Target, a DUF1694 domain-containing protein from Bacillus thermotolerans: MRRLKLVFEQLTDTSPIEPQEYLGMHREQIEGVLTAKQIYKEQGKKEVEGWVSLIKEGEMRLSSDLDYTYLTPYIHLAIQYHIPYLLVDHDESETNVGLVVAHSRPVDKRSIWLQEENQLS

Starting minibinder, 93 residues: NRILELLKEKEKYYEKNPEKRPLAKFVSFIFKILEDYERFKRKYKSEEEREKQRKAFYDLAELAYKVSLKEYGEEFKEEMEEVKKLAEEFLNQ

The predicted pose of the binder on its target:
């Protein structure tokens, strides 16, 4: 029966976060994320610069499905900070993530999304 | 593709020589830029869009050169100029 196959999959694939969701990086590695929508709105450049400035060993990944001219400002930051980058093929319907900055080891950062400008107190 | 093979060989050579490892990193960025250009150049059909895309890749290669020259100094300028000329040749095909 297929029940044993499901148990095996749970034991070997226990993460609710698929690698494709974060362009092939594990959630615990993530310093910061931009959605495709945010990239097309040209948002988060200062935040991305902050994220890449914190990477000692890590990388930037970007969706290959996005218009390259919208990616270049973020690629510029990776080059400026000497961080390797990779354009990743993925199924666009599987994730809205367009850019990831990730460490090569787990950091378990809690807040990885672009925050609203007005955090009112 | 012949230019891409030459760049890969240069990257390996520089990486083996501790004194020239900064050049390996620069060549790696150039290789990545050109590899991405090959991947994206078929995506756009109008000549205007293709020229805009080519300029974006050229500007990235120029940025990689300027950043590397600033970081590693002019000691490697001649070797980096050769690599940049290969990149320009590749993009003008």

The site on the target combines a helical face (Tyr68, Thr69, Thr72, Ile75, His76, Ile79, Gln80), a strand from Tyr85 to Val88, and loops carrying Ser64 to Asp67, His82 and Asp89. The binder's second helix (interface positions 25 to 43) lies mainly along the strand and loops, and its third (52 to 71) mainly against the helical face. Every structure and binding verdict here comes from computation, not experiment.

Each trial alters the incumbent, the best binder so far, and its changes carry forward only if they improve on it.

## Trial 1: positions 43 and 57

Lysine 43 to tyrosine comes with phenylalanine 57 to tyrosine. Lys43 hydrogen-bonds to the backbone of target Ser64, and Phe57 rests on target Tyr68. Predicted binding strength for this variant is far lower than for the incumbent. No reliable pose emerges, so contacts cannot show which change is responsible.

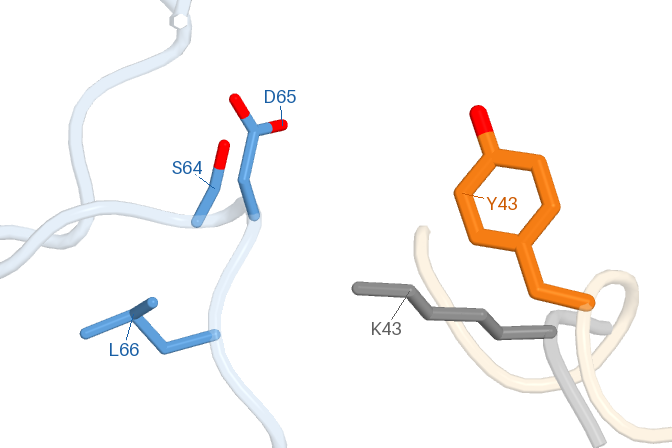
Lysine 43 to tyrosine near target Ser64, Asp65 and Leu66, with the old side chain gray, the new one orange and the target's residues blue. The close-ups each come from a single predicted structure, whose polar contacts are dashed; some don't hold up in repeat predictions, and the text doesn't count them.

## Trial 2: positions 32 and 63

The changes are lysine 32 to glutamine and leucine 63 to threonine. Lys32 lies against target Tyr85, and Leu63 against target His76 and Ile79. The pair probably leaves the binder holding on more tightly in the model, and both changes are kept. Gln32 stays on Tyr85, Thr63 hydrogen-bonds to His76, and binder Asp36 gains a hydrogen bond to Tyr85. These polar links may explain the gain, though neither change can be credited alone.

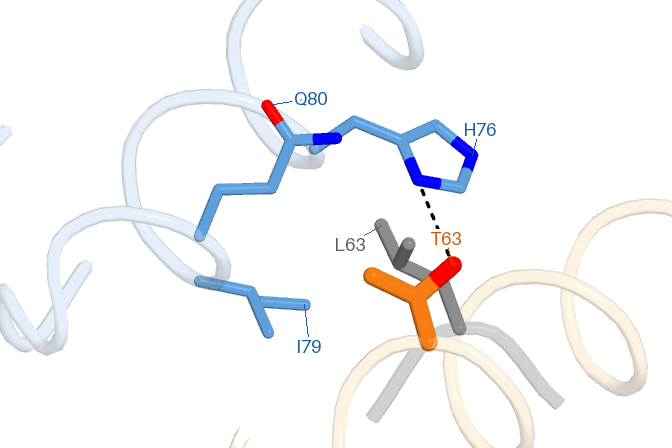
Leucine 63 to threonine beside target His76, Ile79 and Gln80.

## Trial 3: position 39

Arginine 39 to asparagine replaces a residue that touches target Ser64 and Leu87, hydrogen-bonds to the Leu87 backbone and forms a salt bridge with target Asp89. The variant is predicted to bind about as strongly as the incumbent. Asn39 makes no lasting contact, so the tie is surprising. Perhaps the arginine's bonds barely repay the cost of shedding water.

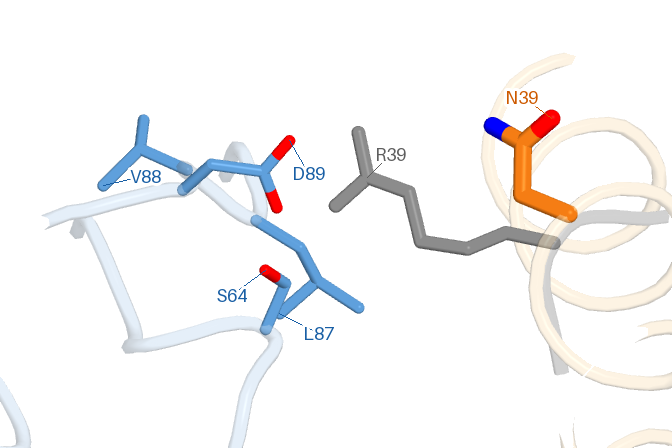
Arginine 39 to asparagine near target Ser64, Leu87, Val88 and Asp89.

## Trial 4: positions 29 and 32

Phenylalanine 29 to tryptophan joins glutamine 32 to aspartate. Phe29 contacts target Ile79, His82, Ile83 and Tyr85, and Gln32 also touches Tyr85. With these changes, the modelled complex weakens. Trp29 keeps only Ile79 and His82, Asp32 forms a salt bridge with target Arg2 instead, and binder Asp36 loses its hydrogen bond. Retreating from Tyr85 may cost more than the salt bridge returns.

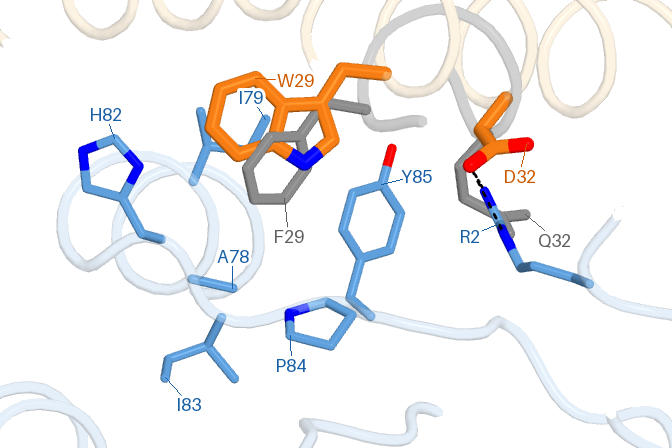
Phenylalanine 29 to tryptophan and glutamine 32 to aspartate near target Arg2, Ile79, His82 and Tyr85.

## Trial 5: position 32

Glutamine 32 to glutamate puts a charge on the side chain lying against target Tyr85. If this goes ahead, the incumbent is expected to be roughly matched as a binder. Glu32 stays on Tyr85, while binder Asp36 loses its hydrogen bond there. Neither that bond nor neutrality at position 32 seems essential.

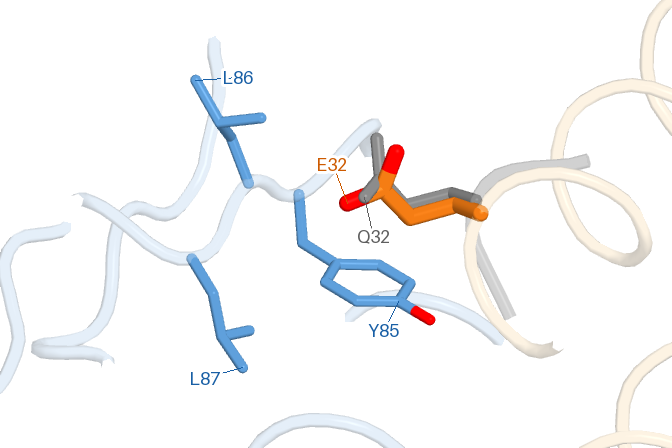
Glutamine 32 to glutamate beside target Tyr85, Leu86 and Leu87.

## Trial 6: positions 25 and 60

Lysine 25 to glutamine accompanies leucine 60 to glutamate. Lys25 hydrogen-bonds to the backbone of target His82, and Leu60 sits against target Tyr68, Ile75 and His76. Carrying both, the computed complex appears about as stable as the incumbent's. Gln25 only grazes the target, while Glu60 touches target Thr72 and hydrogen-bonds to His76. Binder Ala64 reaches target Ile79, but binder Asp36 and Thr63 lose their hydrogen bonds, so gains and losses may cancel.

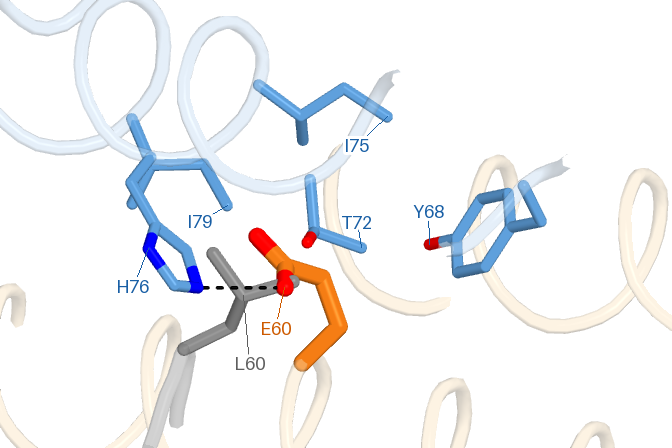
Leucine 60 to glutamate among target Tyr68, Thr72, Ile75, His76 and Ile79.

## Trial 7: positions 43 and 60

Lysine 43 to tyrosine returns, now with leucine 60 to tyrosine. Lys43 bonds to the backbone of target Ser64, and Leu60 meets target Tyr68, Ile75 and His76. Predicted binding falls far below the incumbent's, and no dependable pose is found. Tyr43 is shared with trial 1 and so is suspect, but a ring at 60 could also crowd the target's helix.

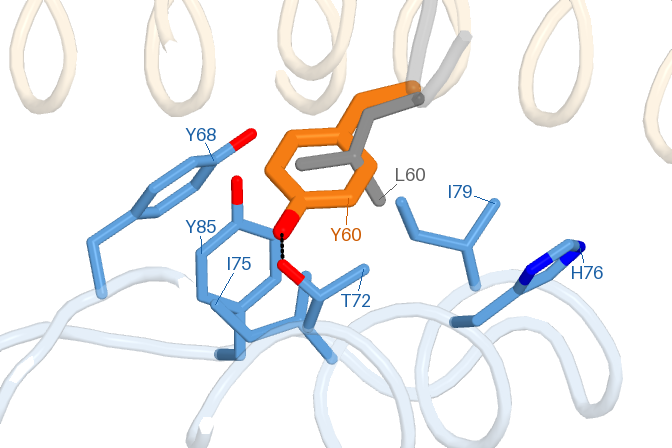
Leucine 60 to tyrosine among target Tyr68, Thr72, Ile75 and His76.

## Trial 8: positions 53 and 60

Glutamine 53 to asparagine and leucine 60 to valine shorten two side chains. Both touch target Tyr68, and Leu60 also meets target Ile75 and His76. The pair probably tightens binding in the model and passes into the incumbent. Asn53 only brushes the target, while Val60 nestles against Tyr68, Thr72 and His76. Binder Ala64 gains target Ile79, although binder Asp36 loses its hydrogen bond. Shorter side chains may let the helices settle together, but neither change is tested alone.

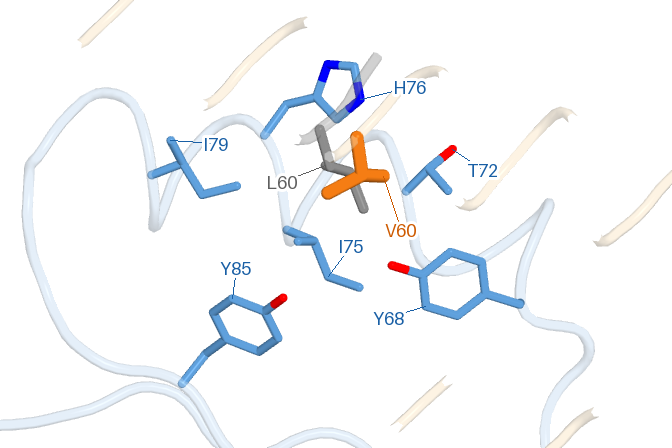
Leucine 60 to valine among target Tyr68, Thr72, Ile75 and His76.

## Trial 9: position 57

Phenylalanine 57 to tryptophan enlarges the ring resting on target Tyr68. The variant seems, by prediction, to bind about as strongly as the incumbent. Trp57 keeps Tyr68. Binder Val60 and Thr63 gain target Ile75 and Ile79 respectively, while contacts from other residues to Ile79 and target His82 lapse. The larger ring apparently redistributes packing without improving it.

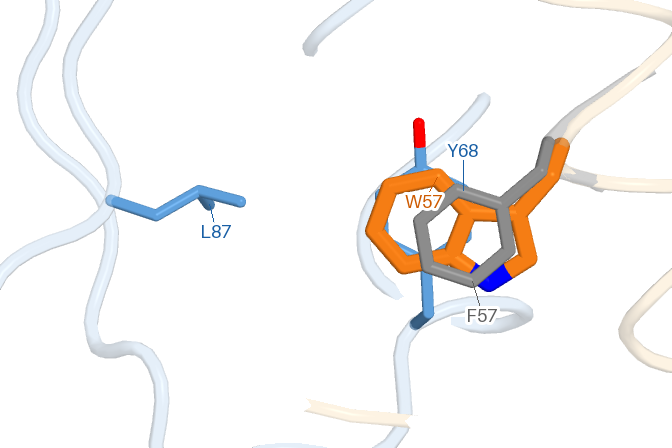
Phenylalanine 57 to tryptophan near target Tyr68 and Leu87, with the old binder laid onto the new pose.

## Trial 10: positions 67 and 71

Valine 67 to alanine comes with glutamate 71 to aspartate. Val67 contacts target Ile79 and Gln80, and Glu71 hydrogen-bonds to target His82. With both changes, the modelled complex holds about as well as before. Asp71 preserves the hydrogen bond. Ala67 makes only glancing contact, but binder Thr63 now reaches Ile79 and Gln80, which may compensate.

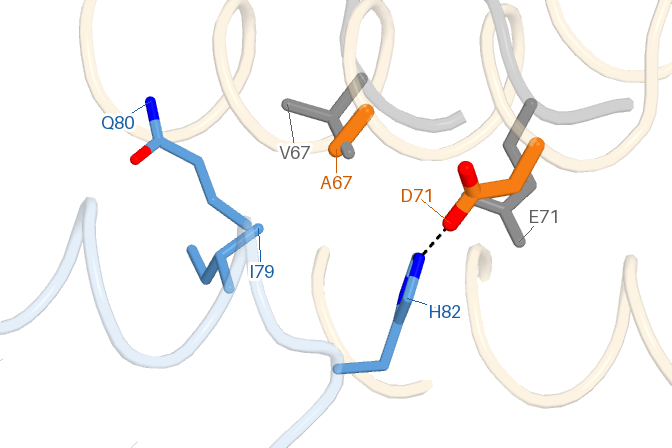
Valine 67 to alanine and glutamate 71 to aspartate beside target Ile79, Gln80 and His82.

## Trial 11: positions 36 and 57

Aspartate 36 to glutamate joins phenylalanine 57 to alanine. Asp36 lies on target Leu87, and Phe57 on target Tyr68. If these go ahead, the incumbent is expected to remain the better binder. Glu36 and binder Gln32 gain hydrogen bonds to target Tyr85, but Ala57 scarcely reaches Tyr68, binder Arg39 leaves Leu87 and binder Phe29 leaves target His82. The lost packing plausibly outweighs the new bonds.

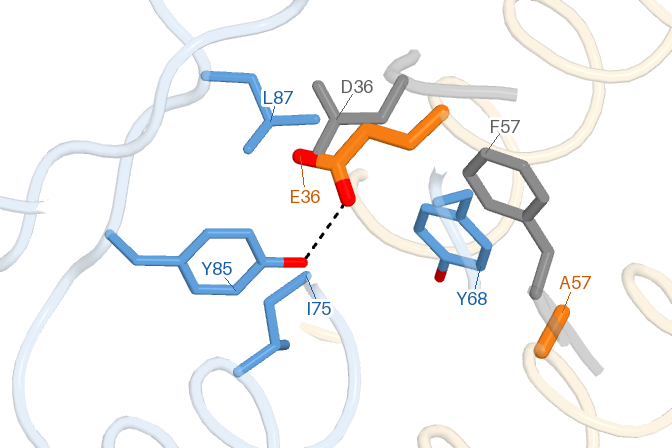
Aspartate 36 to glutamate and phenylalanine 57 to alanine near target Tyr68, Ile75, Tyr85 and Leu87.

## Trial 12: position 25

Lysine 25 to glutamine is now tried alone, in an incumbent whose Lys25 only skims target His82. Carrying it, the computed complex appears about as stable as the incumbent's. Gln25 rests on His82 and hydrogen-bonds to its backbone, but at this edge of the interface such a bond may be worth little more than one to water.

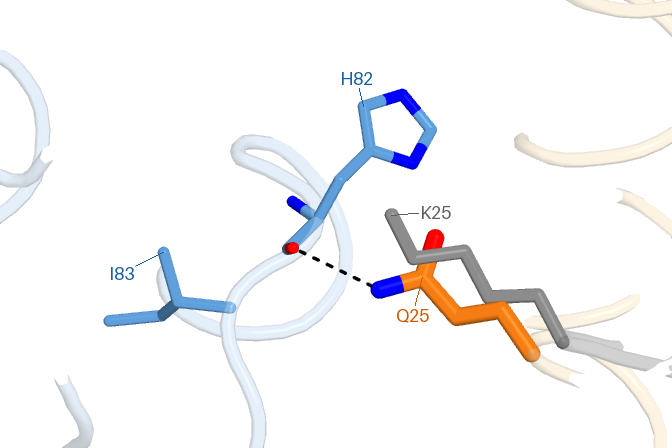
Lysine 25 to glutamine beside target His82 and Ile83.

## Trial 13: positions 25 and 60

The changes are lysine 25 to tyrosine and valine 60 to arginine. Lys25 grazes target His82, while Val60 sits against target Tyr68, Thr72 and His76. Predicted binding strength is far lower than for the incumbent, and the binder finds no convincing pose. Arginine may be too long for the space at 60, though Tyr25 could share the blame.

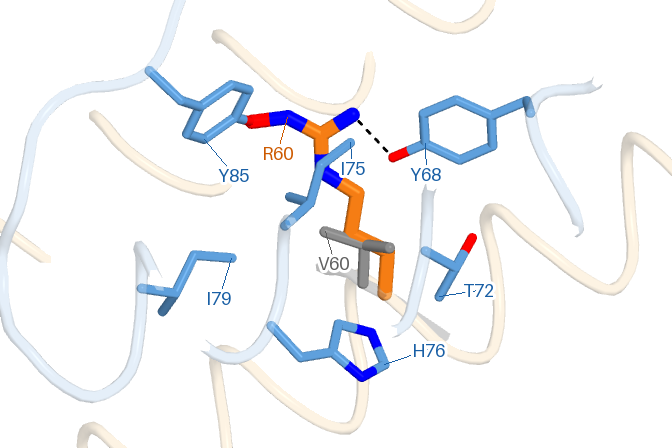
Valine 60 to arginine among target Tyr68, Thr72, Ile75 and His76.

## Trial 14: positions 64 and 67

Alanine 64 to serine accompanies valine 67 to leucine. Both old residues touch target Ile79, and Val67 also meets target Gln80. The pair probably loosens the binder's grip in the model. Binder Ser64 keeps Ile79, but Leu67 retains only Gln80, and binder Thr63 loses its hydrogen bond to target His76. The added bulk may disturb a close fit.

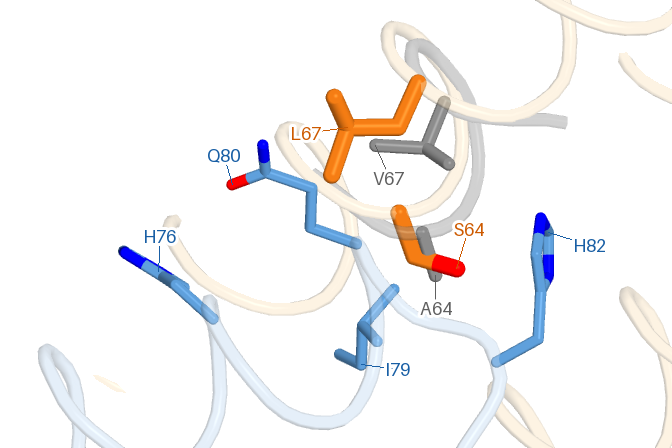
Valine 67 to leucine and alanine 64 to serine near target His76, Ile79, Gln80 and His82.

## Trial 15: positions 25 and 36

Lysine 25 to isoleucine comes with aspartate 36 to leucine. Lys25 brushes target His82, and Asp36 lies on target Leu87. The variant is predicted to bind far less strongly than the incumbent. The pose shifts, leaving Ile25 faintly touching target Leu4 and Lys5, and Leu36 faintly touching target Tyr68 and Leu87. Binder Arg39 loses Leu87, and binder Phe29 loses His82. One or both polar residues may help position the helix.

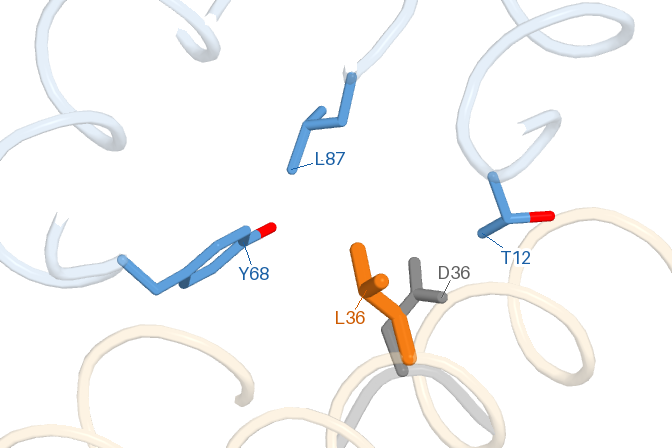
Aspartate 36 to leucine near target Thr12, Tyr68 and Leu87, with the old binder laid onto the new pose.

## Trial 16: positions 25 and 36

Lysine 25 to phenylalanine and aspartate 36 to methionine replace the same residues, near target His82 and on target Leu87 respectively. With this pair, the modelled complex weakens greatly. Phe25 finds no stable partner. Met36 keeps Leu87 and binder Val60 gains target Ile75, but binder Phe29, Gln32 and Arg39 lose packing on target His82, Tyr85 and Leu87. Hydrophobic replacements again seem to unsettle the second helix.

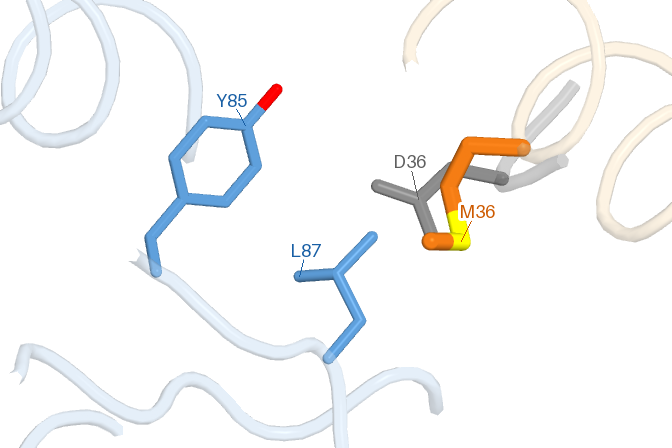
Aspartate 36 to methionine beside target Tyr85 and Leu87.

## Trial 17: position 29

Phenylalanine 29 to leucine removes a ring that contacts target Ile79, His82, Ile83 and Tyr85. With this change, the incumbent is expected to be outperformed, and the variant takes its place. Leu29 touches only Ile79, and binder Ala64 loses that residue. However, binder Gln32 now hydrogen-bonds to the Tyr85 backbone, Val60 gains target Ile75 and Thr63 gains Ile79. The smaller side chain seems to let its neighbours seat better.

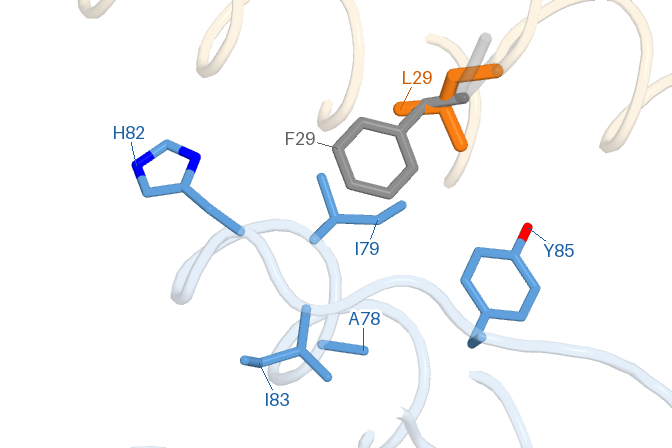
Phenylalanine 29 to leucine among target Ala78, Ile79, His82, Ile83 and Tyr85.

## Trial 18: positions 29 and 36

Leucine 29 to valine joins aspartate 36 to leucine. Leu29 rests on target Ile79, and Asp36 on target Leu87. Carrying both, the computed complex appears far less stable than the incumbent's. Leu36 touches target Tyr85 and Leu87, but Val29 loses steady contact and binder Val67 also leaves Ile79. Valine may be too short here, although every variant with a hydrophobic residue at 36 fares badly.

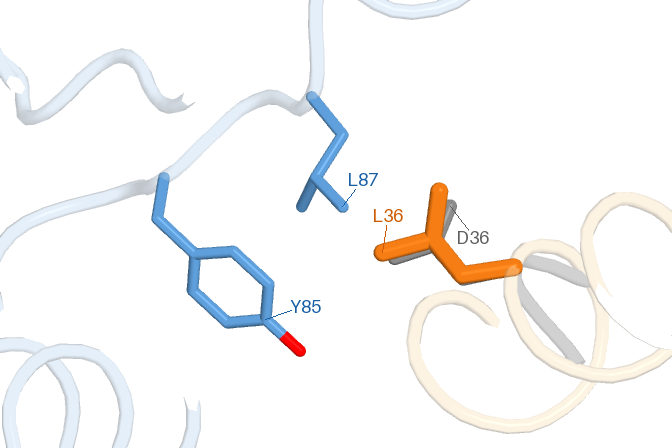
Aspartate 36 to leucine beside target Tyr85 and Leu87, with the old binder laid onto the new pose.

## The final design

The best design overall comes from trial 17: NRILELLKEKEKYYEKNPEKRPLAKFVSLIFQILEDYERFKRKYKSEEEREKNRKAFYDVAETAYKVSLKEYGEEFKEEMEEVKKLAEEFLNQ

It carries Leu29, Gln32, Asn53, Val60 and Thr63. Its modelled interface is confident, and it is predicted to bind far better than the starting design.

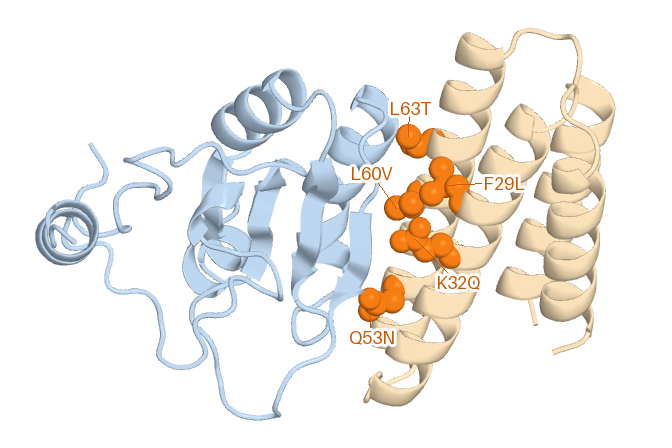
The whole final complex, with the target pale blue, the binder pale orange and the side chains that differ from the start as orange spheres.

## What this target wants

Against the target's helical face, the predictions favor compact side chains: leucine at binder position 29 on Ile79, valine at 60 on Tyr68, Thr72 and Ile75, and threonine at 63 hydrogen-bonding to His76. Of these, only Leu29 is tested alone. They also favor phenylalanine or tryptophan at 57 on target Tyr68, valine or alanine at 67, and an acidic residue at 71 for target His82.

Along the target's strand, they favor glutamine or glutamate at 32 on Tyr85 and aspartate at 36 on Leu87, with Lys43 retained for the backbone of target Ser64. Binder Phe40, Lys52 and Ala56 also contact the target but are never varied, while Arg39 seems replaceable despite its salt bridge.

The predictions discourage hydrophobic residues at 25 and 36, tyrosine at 43, tyrosine or arginine at 60, and extra bulk at 29, 64 and 67. Each warning rests on paired changes, so individual blame remains uncertain. Overall, a close fit appears to matter more than a larger side chain or an extra hydrogen bond.